Reshaping a nanobody against a gamma-glutamylcyclotransferase

The target was a gamma-glutamylcyclotransferase from Epsilonproteobacteria, possibly a single domain of it: MIKNSEFLFVYGTLQRGFNNPFAKFLRKSSIFIGKGYIRGKKYQIKWYPGVKRSLYKKDRVYGEIYKIFNSKALFRVLDRYEEATKYNFKNFEFIRRKSPVIKNGKIYISWVYFYQS

The starting binder was a nanobody (VHH): EVQLVESGGGLVQAGGSLRLSCAASGFTVSDESMYWYRQAPGKEREWVAAINPLGNTDYADSVKGRFTISRDNSKNTVYLQMNSLKPEDTAVYYCNVDLWDSSGRRKYYWGQGTQVTVSS

Co-folded model of the target and the binder:
């Protein structure tokens, strides 16, 4: 039970270089593991990026991996942030799914916010 | 001014213990995620342990069960208790924090490091 560590991979405005309350909340309630990548393509969507999955090994999106300790509490906050800031008023454009994230040859099965236009 | 000062390193026989300290000034350690790293001669700097503001901790696999990170908020100090030391633990140990300045730019702060030498 406690051996099932959960991870979150972020590639946009939740990263360490951003000074918004939700990026700060992530940093204070999780532990930064390091940088890694997923198989995907990154798109610029207005003022923020989005990632779609890709089957091609050459398609890499680099980002940050966080170990999370209370996923229910964390995602209650982060899902609202993503929903509130990153779609037109009719549709939520992102979906949170697990994906393998590679860091130095090691795989971290991580939650990722994928763009689904 | 942000400063991190490590201390507590030294020479110890295998199986022994040391406690490292990282005295911080210019910020409150309980408000930030604090990290220990180490660098052995000829190798890249590697992460060892972390503690976040909520008190969650995590460790590199090589030190799990032997090392414990903690903090004392009244002294604004982070500790690394190192037990069952092995020659492979020989390294310079660094304390680290990532902070944002008033203009929102990220700055990485490192201490000068403290040498730990474990003899076989």
């Amino acid at each position: 039970m406690i051996k099932n560590s959960e991870f979150l991979f972020v590639y946009g405005t939740l990263q360490r270089g951003f000074n918004n309350p939700f990026a700060k909340f992530l940093r204070k309630s999780s532990i930064f593991i390091g940088k890694g990548y997923i198989r995907g393509k990154k798109y610029q969507i207005k003022w923020y990026p989005g990632v779609k999955r890709s089957l091609y090994k050459k398609d890499r999106v680099y980002g940050e991996i966080y170990k999370i300790f209370n996923s229910k509490a964390l995602f209650r906050v982060l899902d609202r942030y993503e929903e509130a800031t990153k779609y037109n008023f009719k549709n939520f454009e992102f979906i949170r799914r697990k994906s393998p994230v590679i860091k130095n040859g090691k795989i971290y099965i991580s939650w990722v916010y994928f763009y689904q236009s | 001014e942000v400063q991190l000062v490590e201390s507590g390193g030294g020479l110890v026989q295998a199986g022994g213990s040391l406690r490292l300290s990282c005295a911080a000034s210019g910020f409150t350690v309980s408000d930030e995620s604090m990290y220990w790293y180490r660098q052995a001669p000829g190798k890249e700097r590697e992460w060892v342990a972390a503690i976040n503001p909520l008190g969650n901790t995590d460790y590199a696999d090589s030190v799990k069960g032997r090392f414990t990170i903690s903090r004392d908020n009244s002294k604004n100090t982070v500790y690394l208790q190192m037990n069952s030391l092995k020659p492979e633990d020989t390294a310079v140990y660094y304390c680290n924090v990532d902070l944002w300045d008033s203009s929102g730019r990220r700055k990485y702060y490192w201490g000068q490091g403290t040498q730990v030498t474990v003899s076989s």

The target site comprised a loop from R16 to N19, the helical residues R27 to S29, then S30 and a strand from I31 to I33, along with K67, F69 and K106. Residues are numbered sequentially along each chain, not by an antibody scheme. Every structure and binding effect described here was computed, not measured.

In each round, a script altered the best design so far, called the parent sequence. The starting nanobody had no reliable predicted position on the target, so its residues had no contacts to assign.

Round 1 made the change R106W in the binder's CDR3, trading a positive charge for a large aromatic ring. The variant ranked level with the parent sequence and was not kept. Its position remained uncertain.

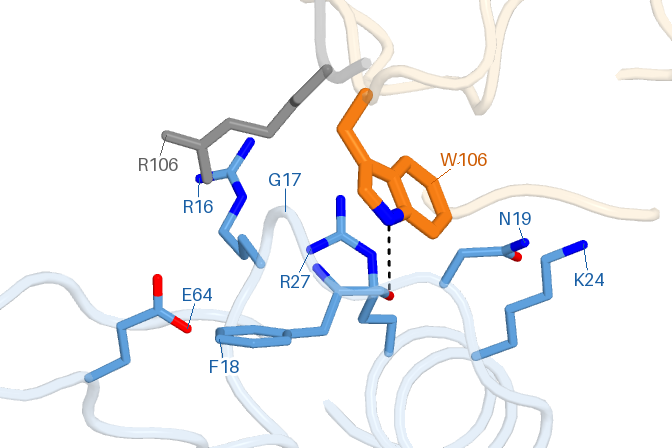
R106W near target R16, G17 and R27, with the old side chain gray, the new one orange and target residues blue, as in all close-ups. In every panel, a dashed line is a polar contact in that particular model; a bond that most other predictions lack is treated as absent in the text.

Round 2 put a negative charge into CDR2 with N56E. It ranked lower, and no dependable pose emerged to explain why.

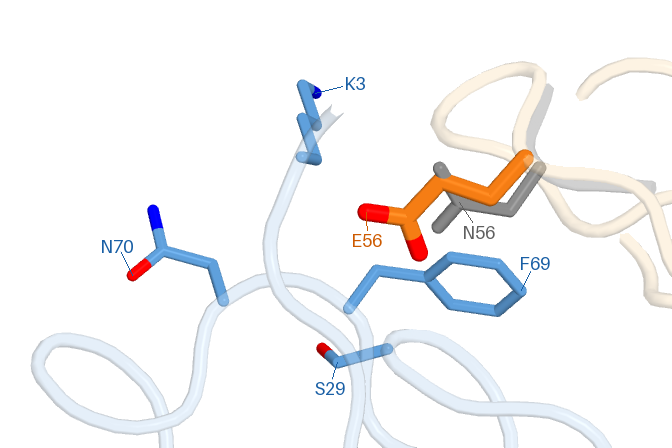
N56E near target S29, F69 and N70.

In round 3, L54G removed a CDR2 side chain while D98Y replaced a CDR3 acid with an aromatic. The pair ranked lower, again without a settled placement.

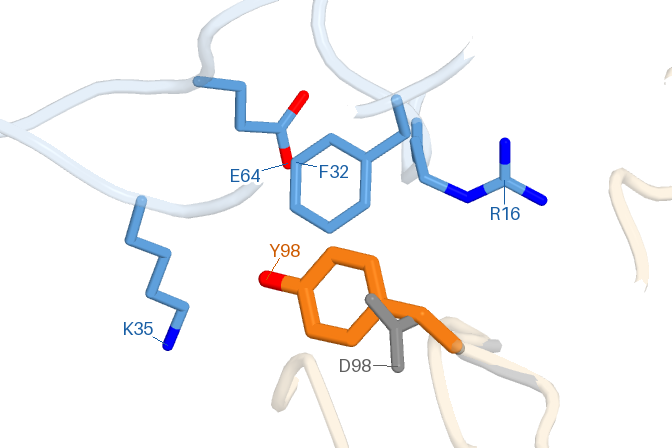
D98Y near target R16, F32 and E64, with the old binder laid onto the new pose.

Round 4 combined N52F and P53A in CDR2, adding a ring and removing a backbone constraint. A lower rank followed, with no trustworthy contacts to interpret.

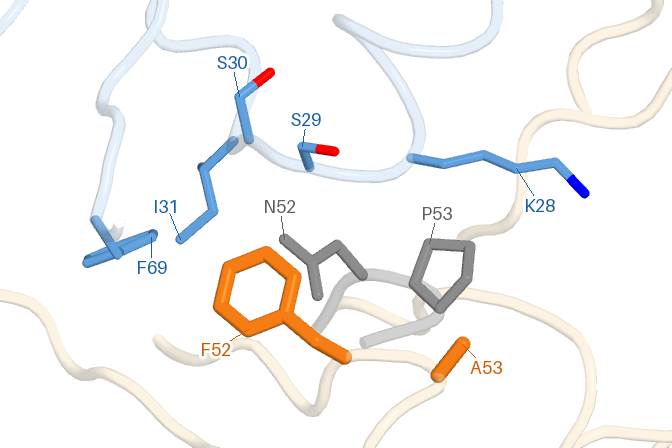
N52F and P53A near target K28, S29, S30 and I31.

Round 5 tried P53Q and N56L in the same loop. This variant also ranked lower, and its docking stayed unresolved.

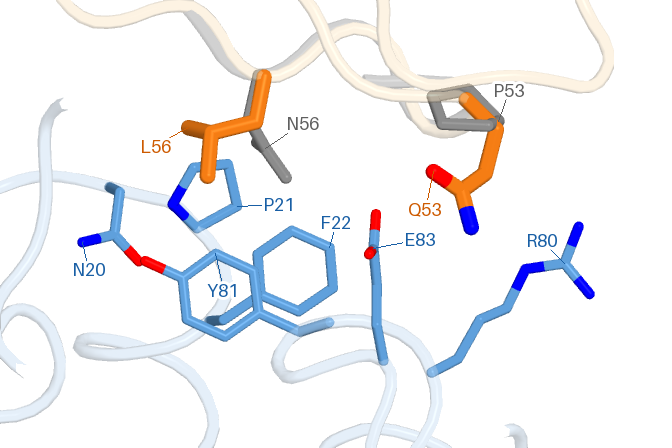
P53Q and N56L near target N20, F22 and Y81, with the old binder laid onto the new pose.

Round 6 removed a hydroxyl from CDR1 with Y35F. That small change lowered the rank and left the pose in doubt.

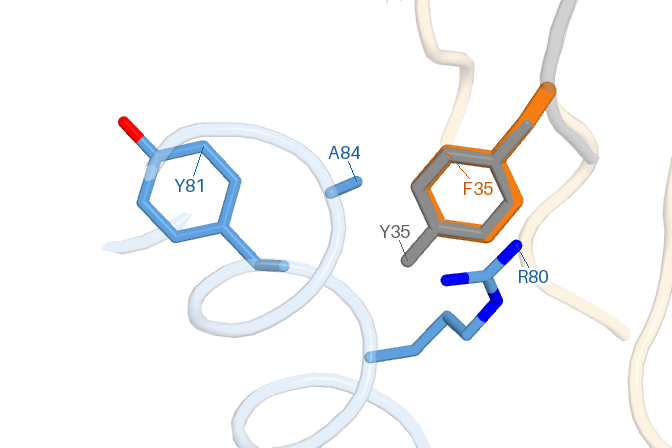
Y35F near target R80, Y81 and A84, with the old binder laid onto the new pose.

Round 7 tested P53W alone. It ranked lower and gave no convincing complex. The proline may have helped to shape CDR2, since each variant lacking it had fallen behind.

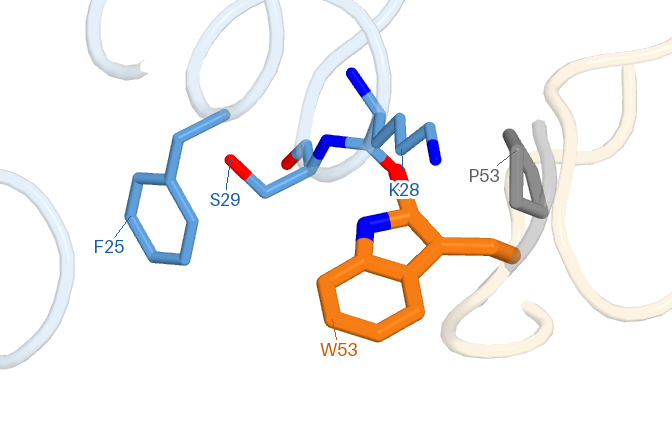
P53W near target F25, K28 and S29.

Round 8 paired S33Y in CDR1 with the charge reversal R106D in CDR3. The result ranked lower, with no firm pose to suggest a cause. The starting design remained the parent sequence.

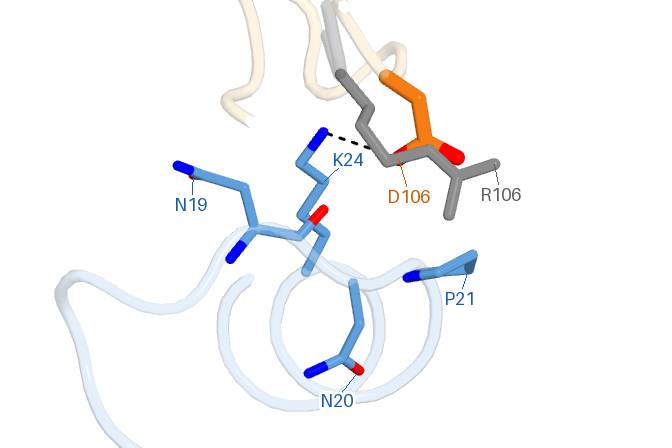
R106D near target N19, N20 and K24, with the old binder laid onto the new pose.

Round 9 made D98N and W100F in CDR3, removing a charge and shrinking a ring. The variant ranked higher and became the parent sequence. A credible pose now appeared, in which binder F100 lay against target G17, F18, N19 and R27, while binder N98 grazed target R16. The smaller ring may have fitted this loop more easily, although neither change was tested alone.

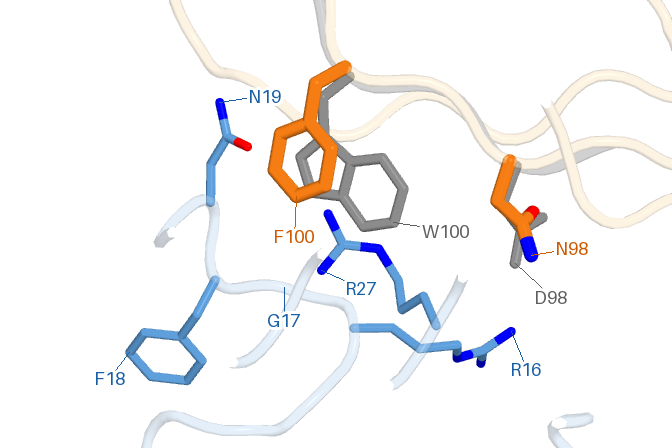
W100F and D98N near target R16, G17, F18, N19 and R27.

Round 10 combined F100H, at that ring, with D58Y in CDR2. Binder D58 had rested against target I31 and K67, forming a salt bridge with the lysine. The pair ranked far lower, and the pose became unreliable. Either the more polar ring at 100 or the added bulk at 58 could have been responsible.

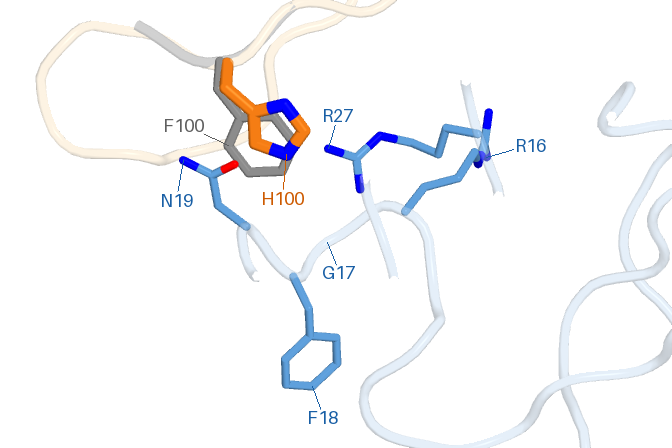
F100H near target G17, F18, N19 and R27, with the variant laid onto the earlier pose.

Round 11 replaced neighboring CDR1 acids through D31F and E32T. Binder D31 had made a backbone hydrogen bond to target K28, which binder E32 only brushed. The rank fell far lower, and no clear docking survived. Removing negative charge beside a lysine was a plausible cause.

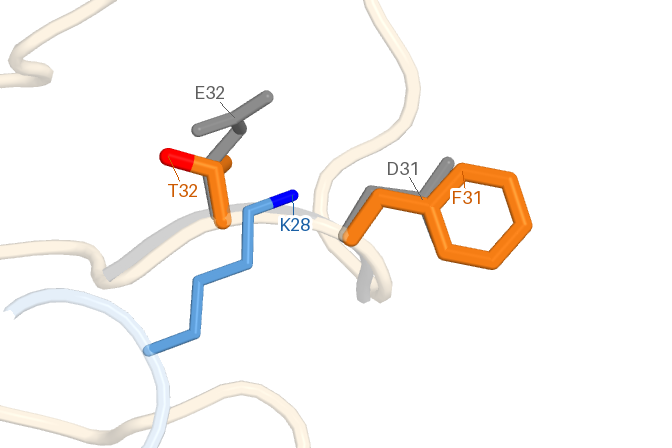
D31F and E32T near target K28, with the variant laid onto the earlier pose.

Round 12 joined Y35F with D58H. Binder Y35 had leaned on target F32 and hydrogen-bonded to its backbone, while binder D58 met target I31 and K67. This variant ranked far lower and could not be placed with confidence. Phenylalanine lacks the hydroxyl for that bond, which also fitted round 6, but histidine at 58 may have contributed.

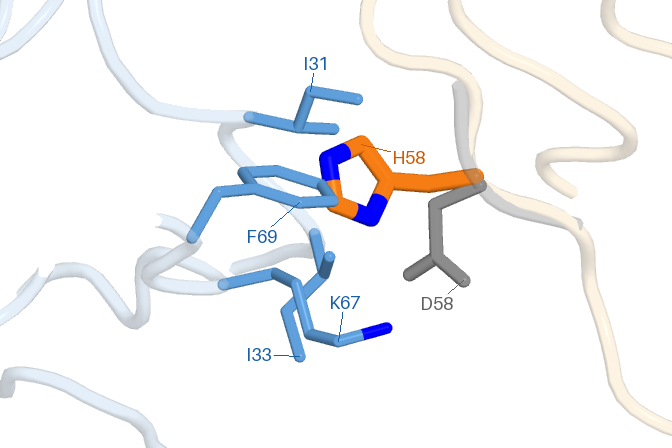
D58H near target I31, I33 and K67, with the variant laid onto the earlier pose.

Round 13 made D58A alone, shortening the side chain that touched target I31 and paired with K67. It ranked far higher and was carried forward. Binder A58 still packed against I31, and although the bridge to K67 was gone, binder E32 gained one with target K28. A methyl group probably suited the greasy isoleucine better than a carboxylate, which is costly to strip of water. A preference for something small and nonpolar would also fit the tyrosine and histidine variants.

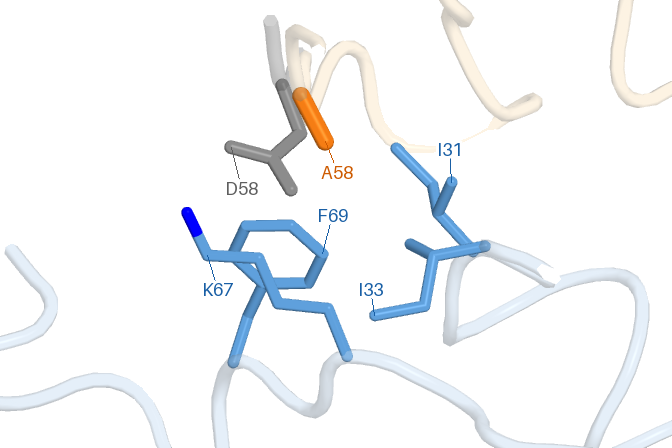
D58A near target I31, I33, K67 and F69.

Round 14 tried T57I in CDR2, where the threonine only skimmed target I31 and F69. The rank was essentially unchanged, so the parent sequence stayed. Isoleucine touched the same residues just as lightly, suggesting that this position lay at the margin of the interface.

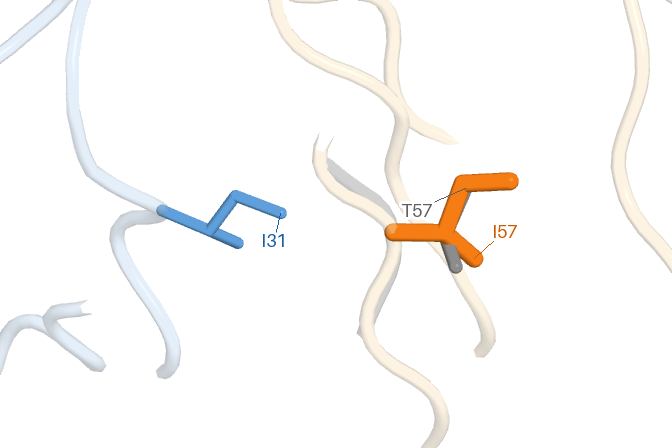
T57I near target I31.

Round 15 made F100Y and G104L in CDR3. Binder F100 had been packed against target G17, F18, N19 and R27, and binder G104 had scarcely reached N19. The variant ranked far lower despite making new contacts. Y100 hydrogen-bonded to target R27 and the backbone of R16, and L104 pressed against N19, but the ring no longer packed on G17 or F18. The new bonds may have been poor compensation for that fit, though the leucine could share the blame.

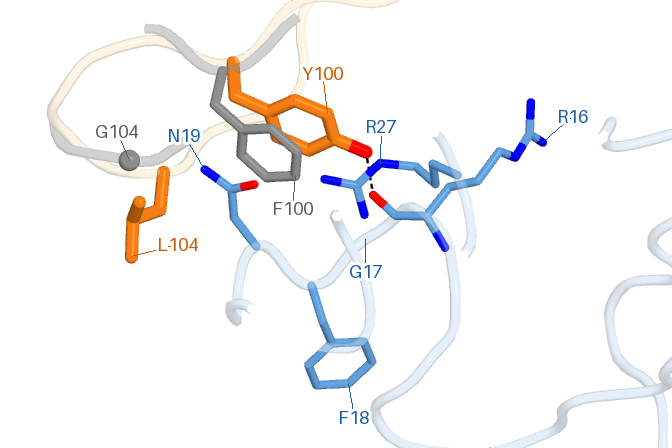
F100Y and G104L near target R16, G17, F18, N19 and R27.

Round 16 introduced P53D in CDR2, where the proline had rested on target K28. The change ranked far lower, and the pose dissolved into uncertainty. An acid near a lysine might seem attractive, but proline's rigidity and nonpolar surface probably mattered more, consistent with the earlier replacements.

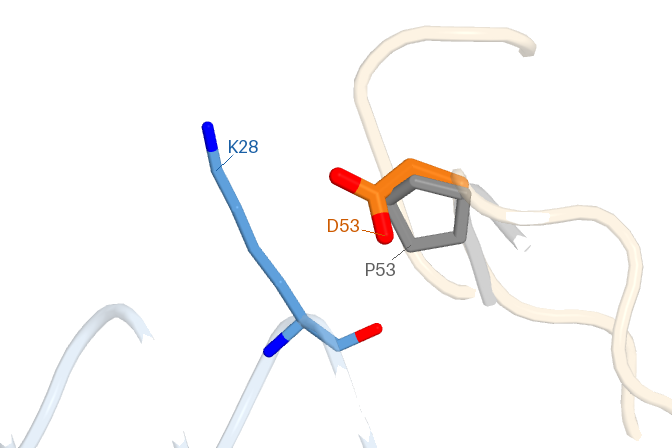
P53D near target K28.

Round 17 combined L54S with the reversion N98D. Binder L54 had packed against target S29, and binder N98 had lightly touched target R16 and R27. Together the changes ranked lower. S54 hydrogen-bonded to the backbone of target K28, and D98 formed a salt bridge with R16. These polar contacts may not have repaid the lost leucine packing or the cost of desolvating an acid.

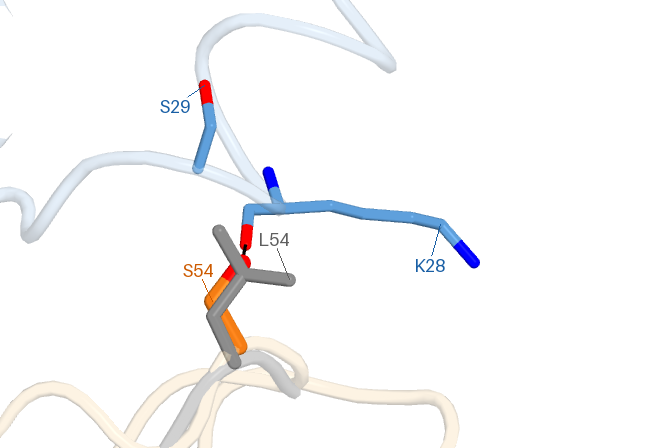
L54S near target K28 and S29.

Round 18 made G104N and R106W in CDR3. Binder G104 had made only glancing contact with target N19, while binder R106 lay on target R16 and G17 and hydrogen-bonded to the R16 backbone. The pair ranked higher and became the parent sequence. N104 hydrogen-bonded to N19, and W106 covered R16, G17 and R27, as binder F100 gave up its packing on R27. An aromatic ring may have suited these arginines better than another positive charge, but the credit could not be divided. R106W alone had made no difference in round 1, in a design without a settled pose.

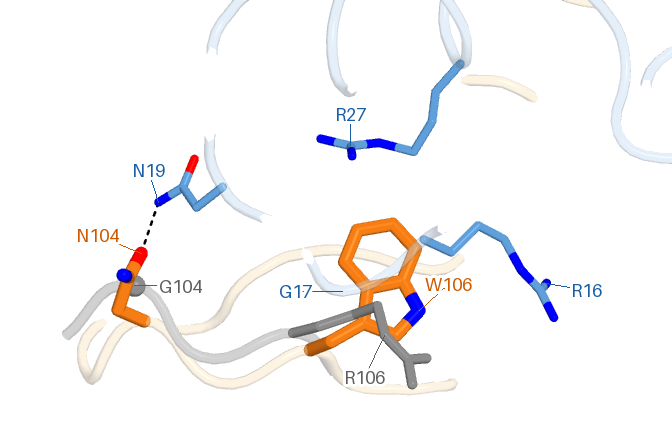
R106W and G104N near target R16, G17, N19 and R27.

Round 19 tried N104S and W106Y, shrinking the residue bonded to target N19 and the ring covering target R16, G17 and R27. The variant ranked about the same and was not kept. S104 made no lasting contact, and Y106 packed on R16 and G17 alone. Apparently neither the bond to N19 nor the reach to R27 was essential.

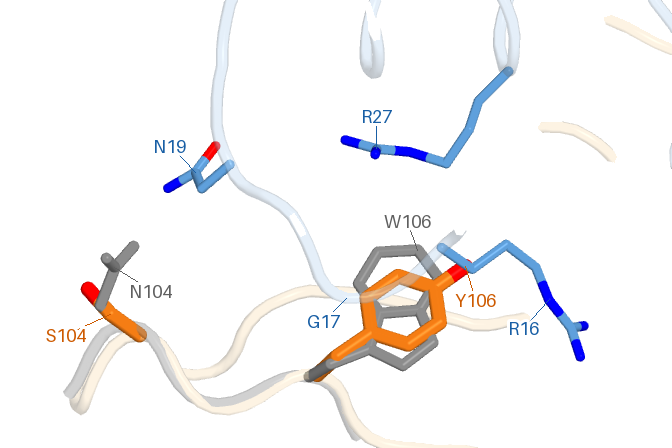
W106Y and N104S near target R16, G17, N19 and R27.

The best design was therefore that of round 18, carrying D58A, D98N, W100F, G104N and R106W. It ranked far higher than the start and had a confidently predicted interface: EVQLVESGGGLVQAGGSLRLSCAASGFTVSDESMYWYRQAPGKEREWVAAINPLGNTAYADSVKGRFTISRDNSKNTVYLQMNSLKPEDTAVYYCNVNLFDSSNRWKYYWGQGTQVTVSS

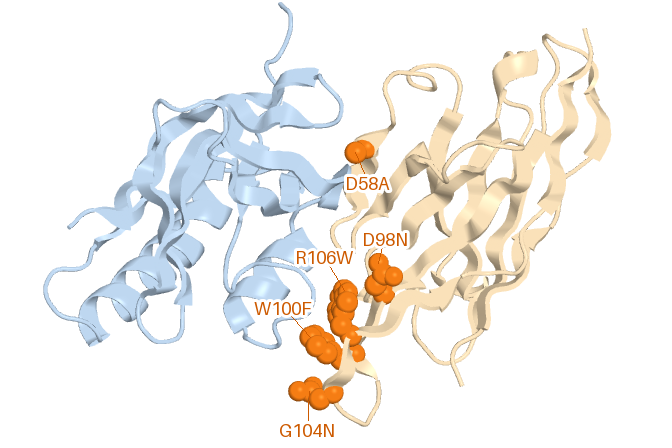
The final complex, with the target pale blue, the binder pale orange and side chains that differ from the start as orange spheres.

Against this target, the predictions favored aromatic cover for the R16 to N19 loop, with phenylalanine at binder position 100 and tryptophan or tyrosine at 106. Asparagine or serine served at 104, and neutral asparagine at 98 accompanied the best designs. Around target K28 and S29, they favored binder D31 and E32, a rigid proline at 53 and leucine at 54.

Along the target's I31 to I33 strand, they favored a small nonpolar residue at binder position 58, the clearest single gain, and a tyrosine at 35 able to bond to the backbone. Binder W47 packed on target I33, A50 and N52 on I31, and N56 on F69. Binder S33 and N52 bonded to the target backbone, and D61 paired with target K106, though these roles were not tested separately in the docked design.

The predictions argued against replacing P53, removing the Y35 hydroxyl or keeping an acid at 58. With less certainty, because the changes came in pairs, they disfavored bulk at 58, more polar rings at 100 and loss of the CDR1 acids. Extra hydrogen bonds and salt bridges did not improve predicted binding when they came at the expense of close packing.